# Varying a minibinder against PTS lactose/cellobiose transporter subunit IIA

The starting design is a 93-residue minibinder that rests two helices and their connecting loop against a helical face of its target, PTS lactose/cellobiose transporter subunit IIA.

Target sequence: MEELEDSVVIQTALKIILAAGDARTKANEALDALADRNYSSAHELIGLARQHILKAHEAQTGIIQAEAAGEHFEPCLMFNHAQDTLMTIMSEVNFAERLIGLFEAFFNDGKIHEVK

Starting design: SSSAQRLLQMVKDKNFENAPEDTIDNLIDFSKAYLDQYGGDSSDEEIIELLEYLYKLASNTGSERVVKKFIRVFGGDPKWSDLAIEAADRYNN

Structure prediction before any mutation:
């Protein structure tokens, strides 16, 4: 009998949600830096968010690859929940990065067009 | 060990006590899903101990949003609400 809560899959799921939360934190800090017009800091913080996403994605991929290689894992709603959480936060980080770029371009374009 | 005890130990082992509010936000959703799926083998006391620890983590973020999320997620579910109220009461005295 395999107990899913003790499996490597459940522990990996917990690792994913931790890393995903850390990524969201960095994305929110990046948007705070954008509000202060610190574009360099905002881009750096997005980079840190993506490092956390990569860590979570590597953990997710390791389980998927082990299953494809013939390792059998019981169905695990906790892993599915973690995957959903990661996908949501990846979208948030992507959108935050696009917002930073859009406002940076808007303010730079506005500065170029302003009368001295 | 019951499912609630196992999750409590895993959460303690992962060092969530200094985690930022969005990480605890995710942990609350994870723990709700876990209890919904696996909590049936756990006693009320074991579930209260887990929920008390989660409430402590939420409170330690300093974020009203995360504390309100705990209350909404567990207090808003009839399956868990009485145990969540007891857990919050124990933490607050």
């Amino acid at each position: 009998m395999e107990e899913l809560e003790d499996s490597v899959v459940i522990q990996t799921a917990l690792k994913i949600i931790l890393a995903a939360g850390d990524a969201r934190t960095k994305a929110n800090e990046a948007l705070d830096a954008l509000a202060d017009r610190n574009y360099s800091s905002a881009h750096e913080l997005i980079g840190l968010a993506r490092q956390h996403i990569l860590k979570a994605h590597e953990a997710q991929t390791g389980i998927i690859q082990a299953e494809a290689a013939g390792e059998h894992f019981e169905p695990c709603l906790m892993f599915n929940h973690a995957q959903d959480t990661l996908m949501t936060i990846m979208s948030e980080v992507n959108f935050a990065e696009r917002l930073i770029g859009l406002f940076e371009a808007f303010f730079n374009d506005g500065k170029i067009h302003e009368v001295k | 060990s019951s499912s609630a005890q196992r999750l409590l130990q895993m959460v303690k082992d992962k060092n969530f006590e200094n985690a930022p509010e969005d990480t605890i936000d995710n942990l609350i959703d994870f723990s709700k899903a876990y209890l919904d799926q696996y909590g049936g083998d756990s006693s009320d006391e074991e579930i209260i101990e887990l929920l008390e620890y989660l409430y402590k983590l939420a409170s330690n973020t300093g974020s009203e949003r995360v504390v309100k999320k705990f209350i909404r997620v567990f207090g808003g579910d009839p399956k868990w609400s009485d145990l969540a109220i007891e857990a919050a009461d124990r933490y607050n005295n």

On the binder's first helix, Met10 lies against target Ile10, Gln11 and Leu14, and in the loop Phe16 covers target Leu14 and Leu18. The second helix runs from Asp22, beside target Arg24 and Asn28, past Phe30 to Ala33, Tyr34 and Tyr38, which gather around target Met78. All structures and effects on binding here are computed predictions, not measurements.

## Tyrosine at 16, phenylalanine at 22, alanine at 27

With tyrosine in place of Phe16, phenylalanine in place of Asp22 and alanine in place of Leu27, the binder is predicted to bind about as well as before. Tyr16 trades contact with target Leu14 for a hydrogen bond to the target's own Asp22. Phe22 loses the hydrogen bond to target Asn28, and Ala27 only grazes target Ile17. Gains and losses may cancel, and the starting design stays.

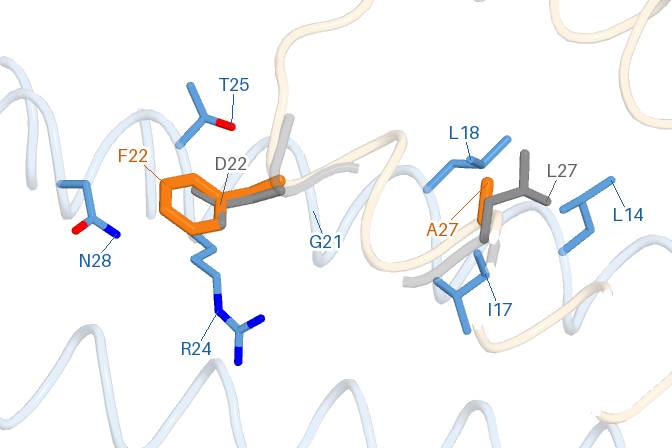
Phenylalanine in place of Asp22 and alanine in place of Leu27 near target Ile17, Arg24 and Asn28, with old side chains gray, new ones orange and target residues blue. Here and below, any dashes link polar atoms that lie close in one sampled model; the text counts only contacts that most of the models share.

## Arginine at 10, tyrosine at 27, serine at 29

Arginine in place of Met10, tyrosine in place of Leu27 and serine in place of Asp29 are together expected to hurt binding. The variant cannot be placed reliably on the target, so its contacts are unknown. Disturbed nonpolar packing around target Ile10, Leu14 and Ile17 is one possible cause.

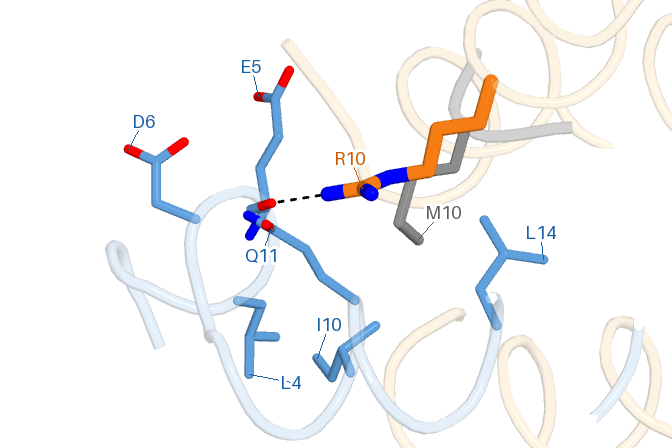
Arginine in place of Met10, near target Ile10, Gln11 and Leu14.

## Leucine at 33

Leucine in place of Ala33 is predicted to improve binding greatly. Alanine touches only target Met78, whereas leucine also reaches target His81, which binder Phe30 gives up. The longer nonpolar side chain probably fills space that a methyl group leaves empty. This becomes the best design so far.

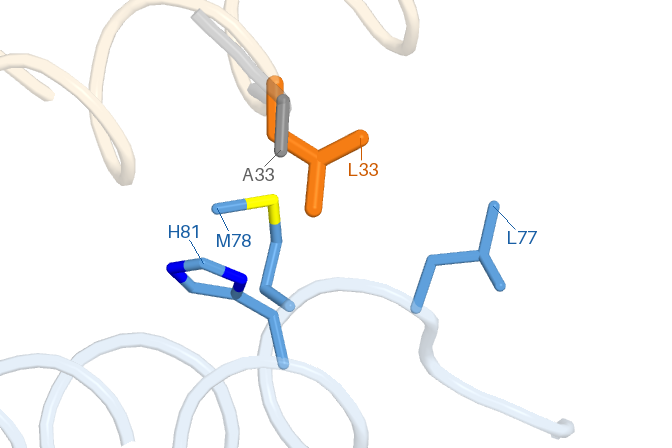
Leucine in place of Ala33, beside target Leu77, Met78 and His81.

## Tryptophan at 30

With tryptophan in place of Phe30, the Leu33 design is predicted to bind more weakly. The larger ring keeps phenylalanine's contacts with target Ala13, Leu14, Ile17 and Met78, adds Ile10 and His81, and hydrogen-bonds to the Met78 backbone. However, binder Tyr34 leaves target Ile10, binder Gln37 leaves target Leu77, and binder Lys14 nears the like-charged target Lys15. The extra bulk may displace its neighbours, so Phe30 stays.

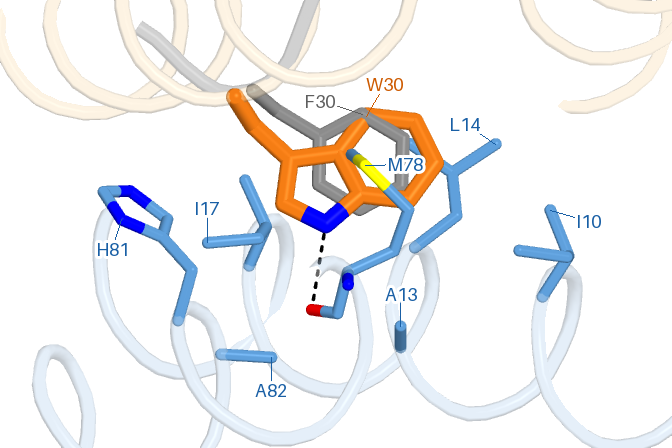
Tryptophan in place of Phe30, among target Ile10, Ala13, Leu14, Ile17, Met78 and His81.

## Valine at 22

Valine in place of binder Asp22 is expected to impair binding. Valine still touches target Arg24, but its side chain can neither complement that charge nor hydrogen-bond to target Asn28. Binder Thr23 also loses its hydrogen bonds to target Asp22. Losing these polar links together probably explains the result.

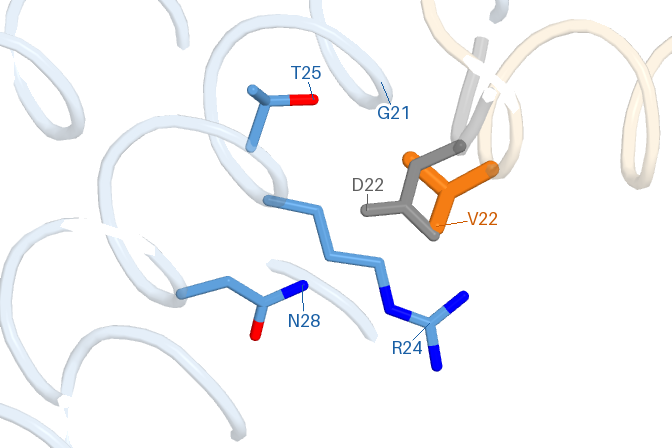
Valine in place of Asp22, facing target Arg24, Thr25 and Asn28.

## Tyrosine at 14, glutamine at 30, tryptophan at 33

A variant with tyrosine in place of Lys14, glutamine in place of Phe30 and tryptophan in place of Leu33 is predicted to bind far more weakly. No dependable bound structure emerges. Polar glutamine may suit the nonpolar site poorly, and tryptophan may crowd target Met78, but the effects cannot be separated.

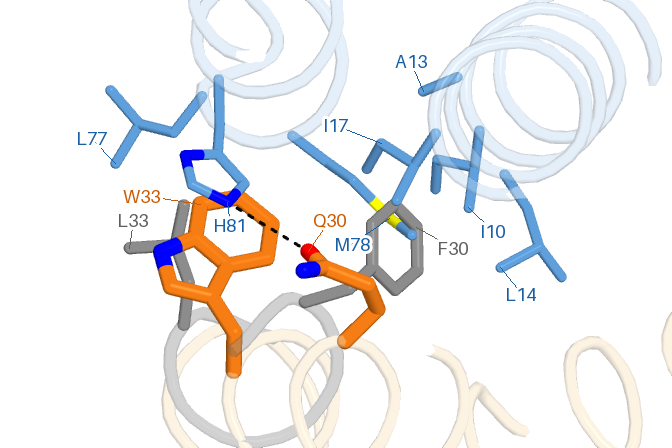
Glutamine in place of Phe30 and tryptophan in place of Leu33, near target Ile17, Met78 and His81.

## Glutamate at 22

Glutamate in place of binder Asp22 is expected to help. One methylene longer, it keeps the hydrogen bond to target Asn28, touches target Gly21 and forms a salt bridge with target Arg24, a plausible source of the gain. Elsewhere, binder Phe30 regains target His81, while binder Tyr38 leaves target Ile10. The best design so far now carries Glu22 and Leu33.

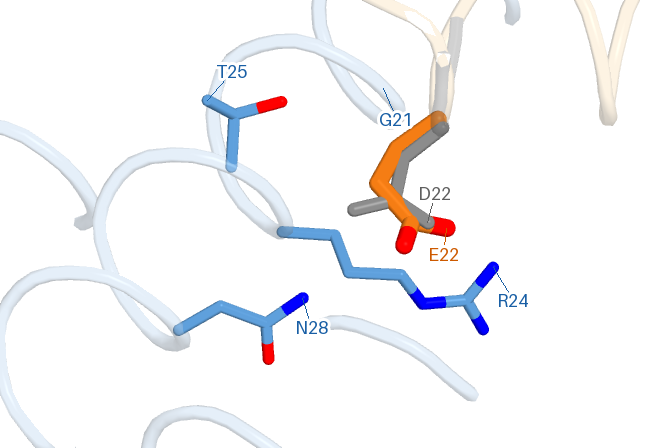
Glutamate in place of Asp22, beside target Gly21, Arg24 and Asn28.

## Glycine at 14

Glycine in place of Lys14 leaves predicted binding essentially unchanged. In the best design so far, lysine rests on target Gln11, whereas glycine merely brushes target Leu18. The lysine apparently contributes little, but removing it brings no gain, so it stays.

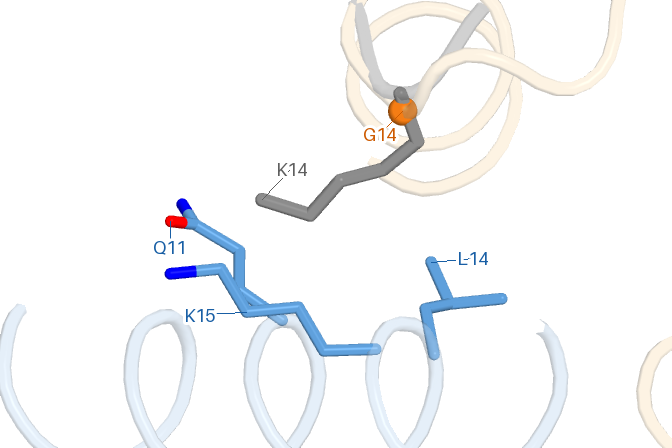
Glycine in place of Lys14, near target Gln11, Leu14 and Lys15.

## Methionine at 38

Weaker binding is predicted for methionine in place of Tyr38. Tyrosine sits against target Met78, while methionine makes only glancing contact with that residue and target Ile10. A flexible chain seems to cover this patch less well than a broad ring.

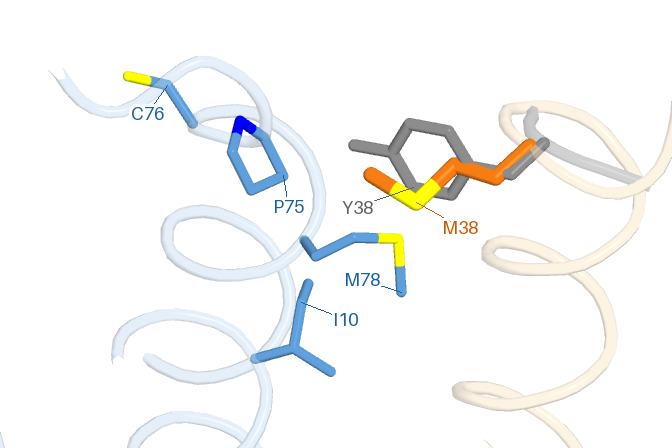
Methionine in place of Tyr38, near target Ile10 and Met78.

## Threonine at 10, aspartate at 22, threonine at 26

Threonine in place of Met10, aspartate in place of Glu22 and threonine in place of Asn26 are predicted to impair binding severely. Short Thr10 hardly reaches the surface that methionine covers, and binder Asp22 lacks the salt bridge to target Arg24. Thr26 keeps contact with target Ile17 and adds a hydrogen bond to its backbone. The losses probably outweigh that addition, though no single replacement can be blamed.

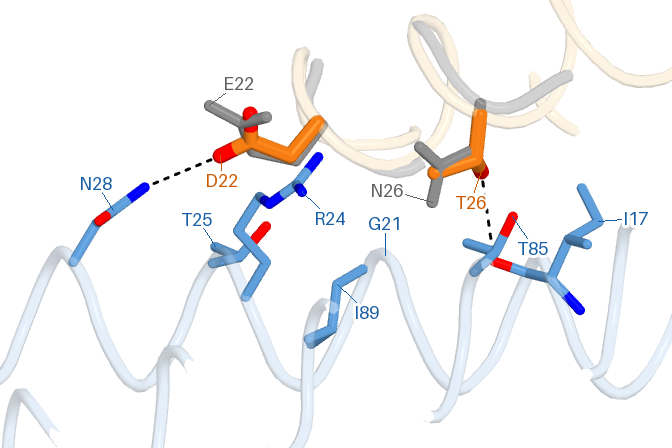
Threonine in place of Asn26 and aspartate in place of Glu22, near target Ile17, Arg24 and Asn28.

## Tryptophan at 30, alongside Glu22

Tryptophan in place of Phe30, now in the design carrying Glu22, is expected to hurt binding badly. The ring again reaches target Ile10 and hydrogen-bonds to the backbone of target Met78, and binder Tyr34 again loses target Ile10. That recurring loss fits crowding, although the contacts do not explain the size of the penalty.

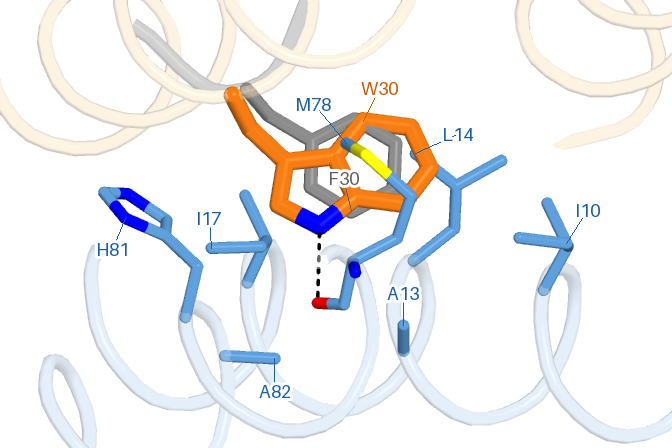
Tryptophan in place of Phe30, with target Ile10, Leu14, Ile17, Met78 and His81.

## Glutamate at 14, leucine at 16, aspartate at 22

With glutamate in place of Lys14, leucine in place of Phe16 and aspartate in place of Glu22, the variant is predicted to bind more tightly. Glu14 forms a salt bridge with target Lys15 and touches target Leu18. Leu16 keeps target Leu18 but releases target Leu14, and binder Asp22 gives up the salt bridge to target Arg24.

Nearby, binder Asn26 gains a hydrogen bond to the backbone of target Ile17, and binder Tyr38 returns to target Ile10. The credit belongs to the combination, since glutamate is favored at 22 when compared alone. All three replacements enter the best design so far.

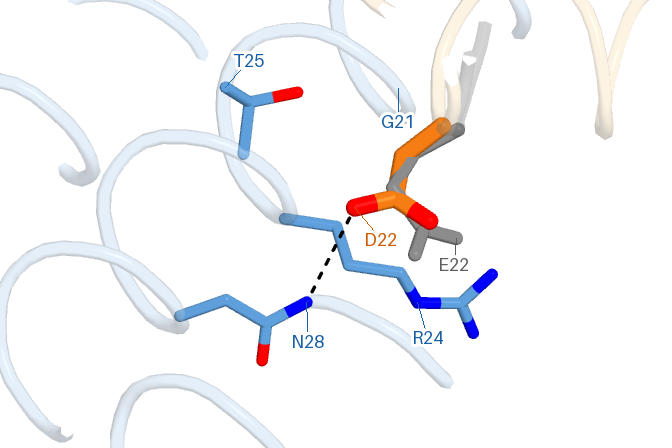
Aspartate in place of Glu22, beside target Gly21, Arg24, Thr25 and Asn28.

## Tryptophan at 14

Tryptophan in place of Glu14 is expected to make little difference. It exchanges the salt bridge for packing across target Leu14, Lys15 and Leu18. Either these interactions are of similar value or this position matters little, as glycine also suggests. Glu14 is kept.

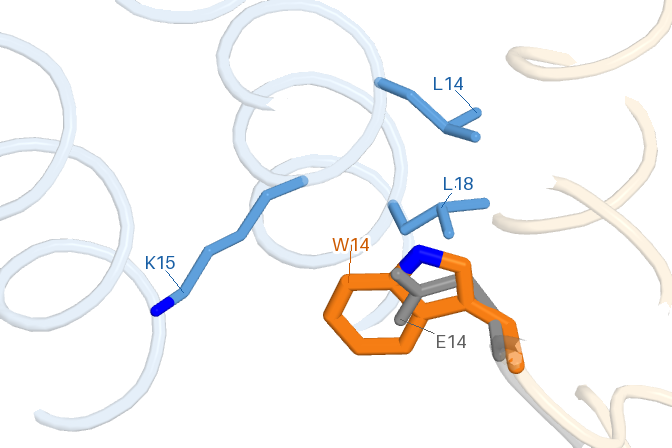
Tryptophan in place of Glu14, over target Leu14, Lys15 and Leu18.

## Valine at 16

Predicted binding holds steady with valine in place of Leu16. Both side chains touch target Leu18, and binder Glu14 now also meets target Leu14. A smaller nonpolar residue appears sufficient here, but Leu16 remains.

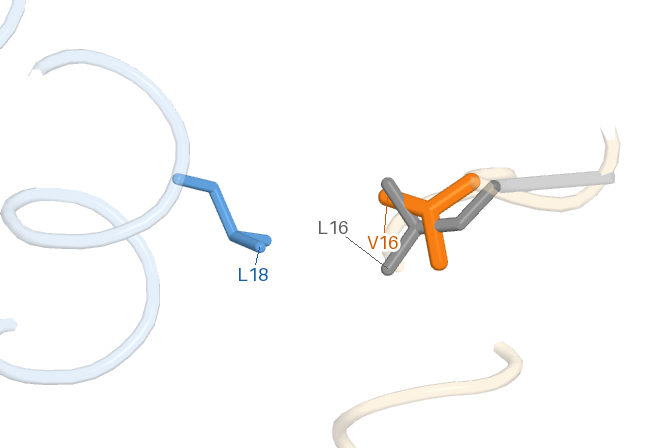
Valine in place of Leu16, next to target Leu18.

## Serine at 20

Serine in place of Pro20 is expected neither to help nor to hurt. Serine keeps the contact with target Thr25, and both it and binder Asp22 gain hydrogen bonds to that residue. Such bonds may merely replace bonds to water, or be offset by a more flexible loop. Proline stays.

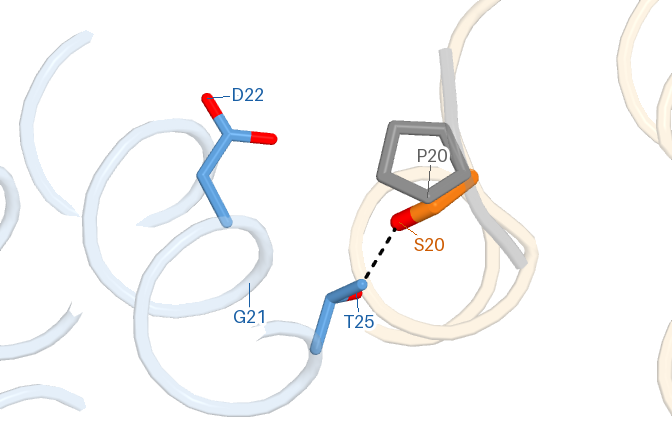
Serine in place of Pro20, near target Gly21, Asp22 and Thr25.

## Threonine at 29

No appreciable change in binding is predicted for threonine in place of Asp29. Each only skims target His81, so there is probably little to gain or lose, and the replacement is not kept.

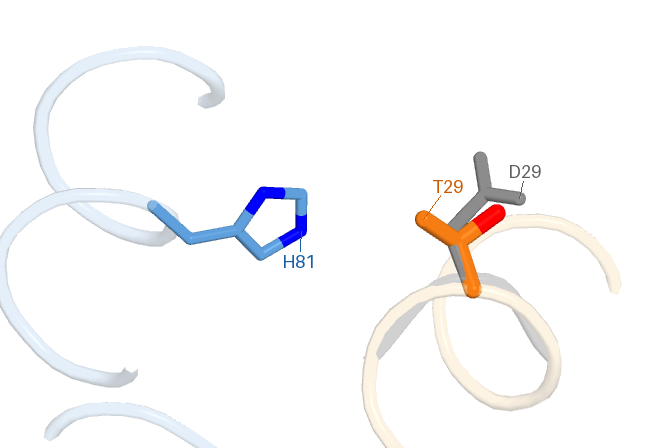
Threonine in place of Asp29, near target His81.

## The design with Glu14, Leu16 and Leu33

The best design overall is: SSSAQRLLQMVKDENLENAPEDTIDNLIDFSKLYLDQYGGDSSDEEIIELLEYLYKLASNTGSERVVKKFIRVFGGDPKWSDLAIEAADRYNN

It has glutamate in place of Lys14, leucine in place of Phe16 and leucine in place of Ala33, with position 22 back at aspartate. Its interface is modelled with confidence, and it is predicted to bind far more tightly than the starting design.

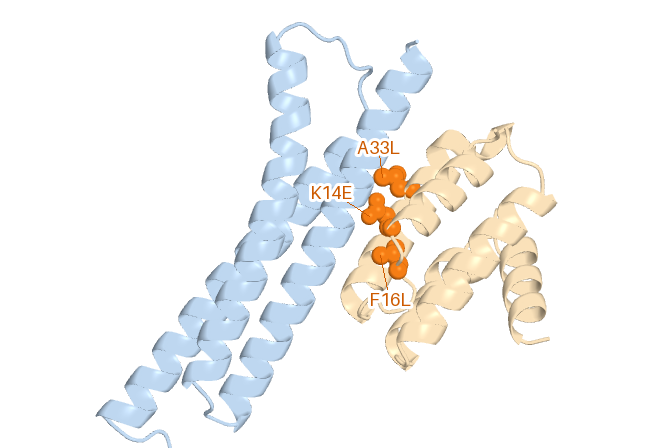
The whole final complex, with the target pale blue, the binder pale orange and side chains that differ from the start as orange spheres.

## What this target wants from a binder

The predictions favor well-fitted nonpolar side chains along the binder's second helix. Leucine at 33, against target Met78 and His81, gives the largest single gain. Phenylalanine at 30 suits the site formed by target Ala13, Leu14, Ile17 and Met78, and tyrosine is preferred to methionine at 38. Met10 seems worth keeping, although that evidence comes only from combined replacements.

Beside target Arg24 and Asn28, the predictions favor an acidic residue at binder position 22: glutamate in isolation, though aspartate serves alongside Glu14 and Leu16. Leucine or valine at 16 covers target Leu18, while binder positions 14, 20 and 29 tolerate the single replacements tried.

The replacements to avoid are tryptophan at 30, valine at 22 and methionine at 38. On this surface, a side chain that adds contacts of its own can still weaken predicted binding, so check what its neighbours lose.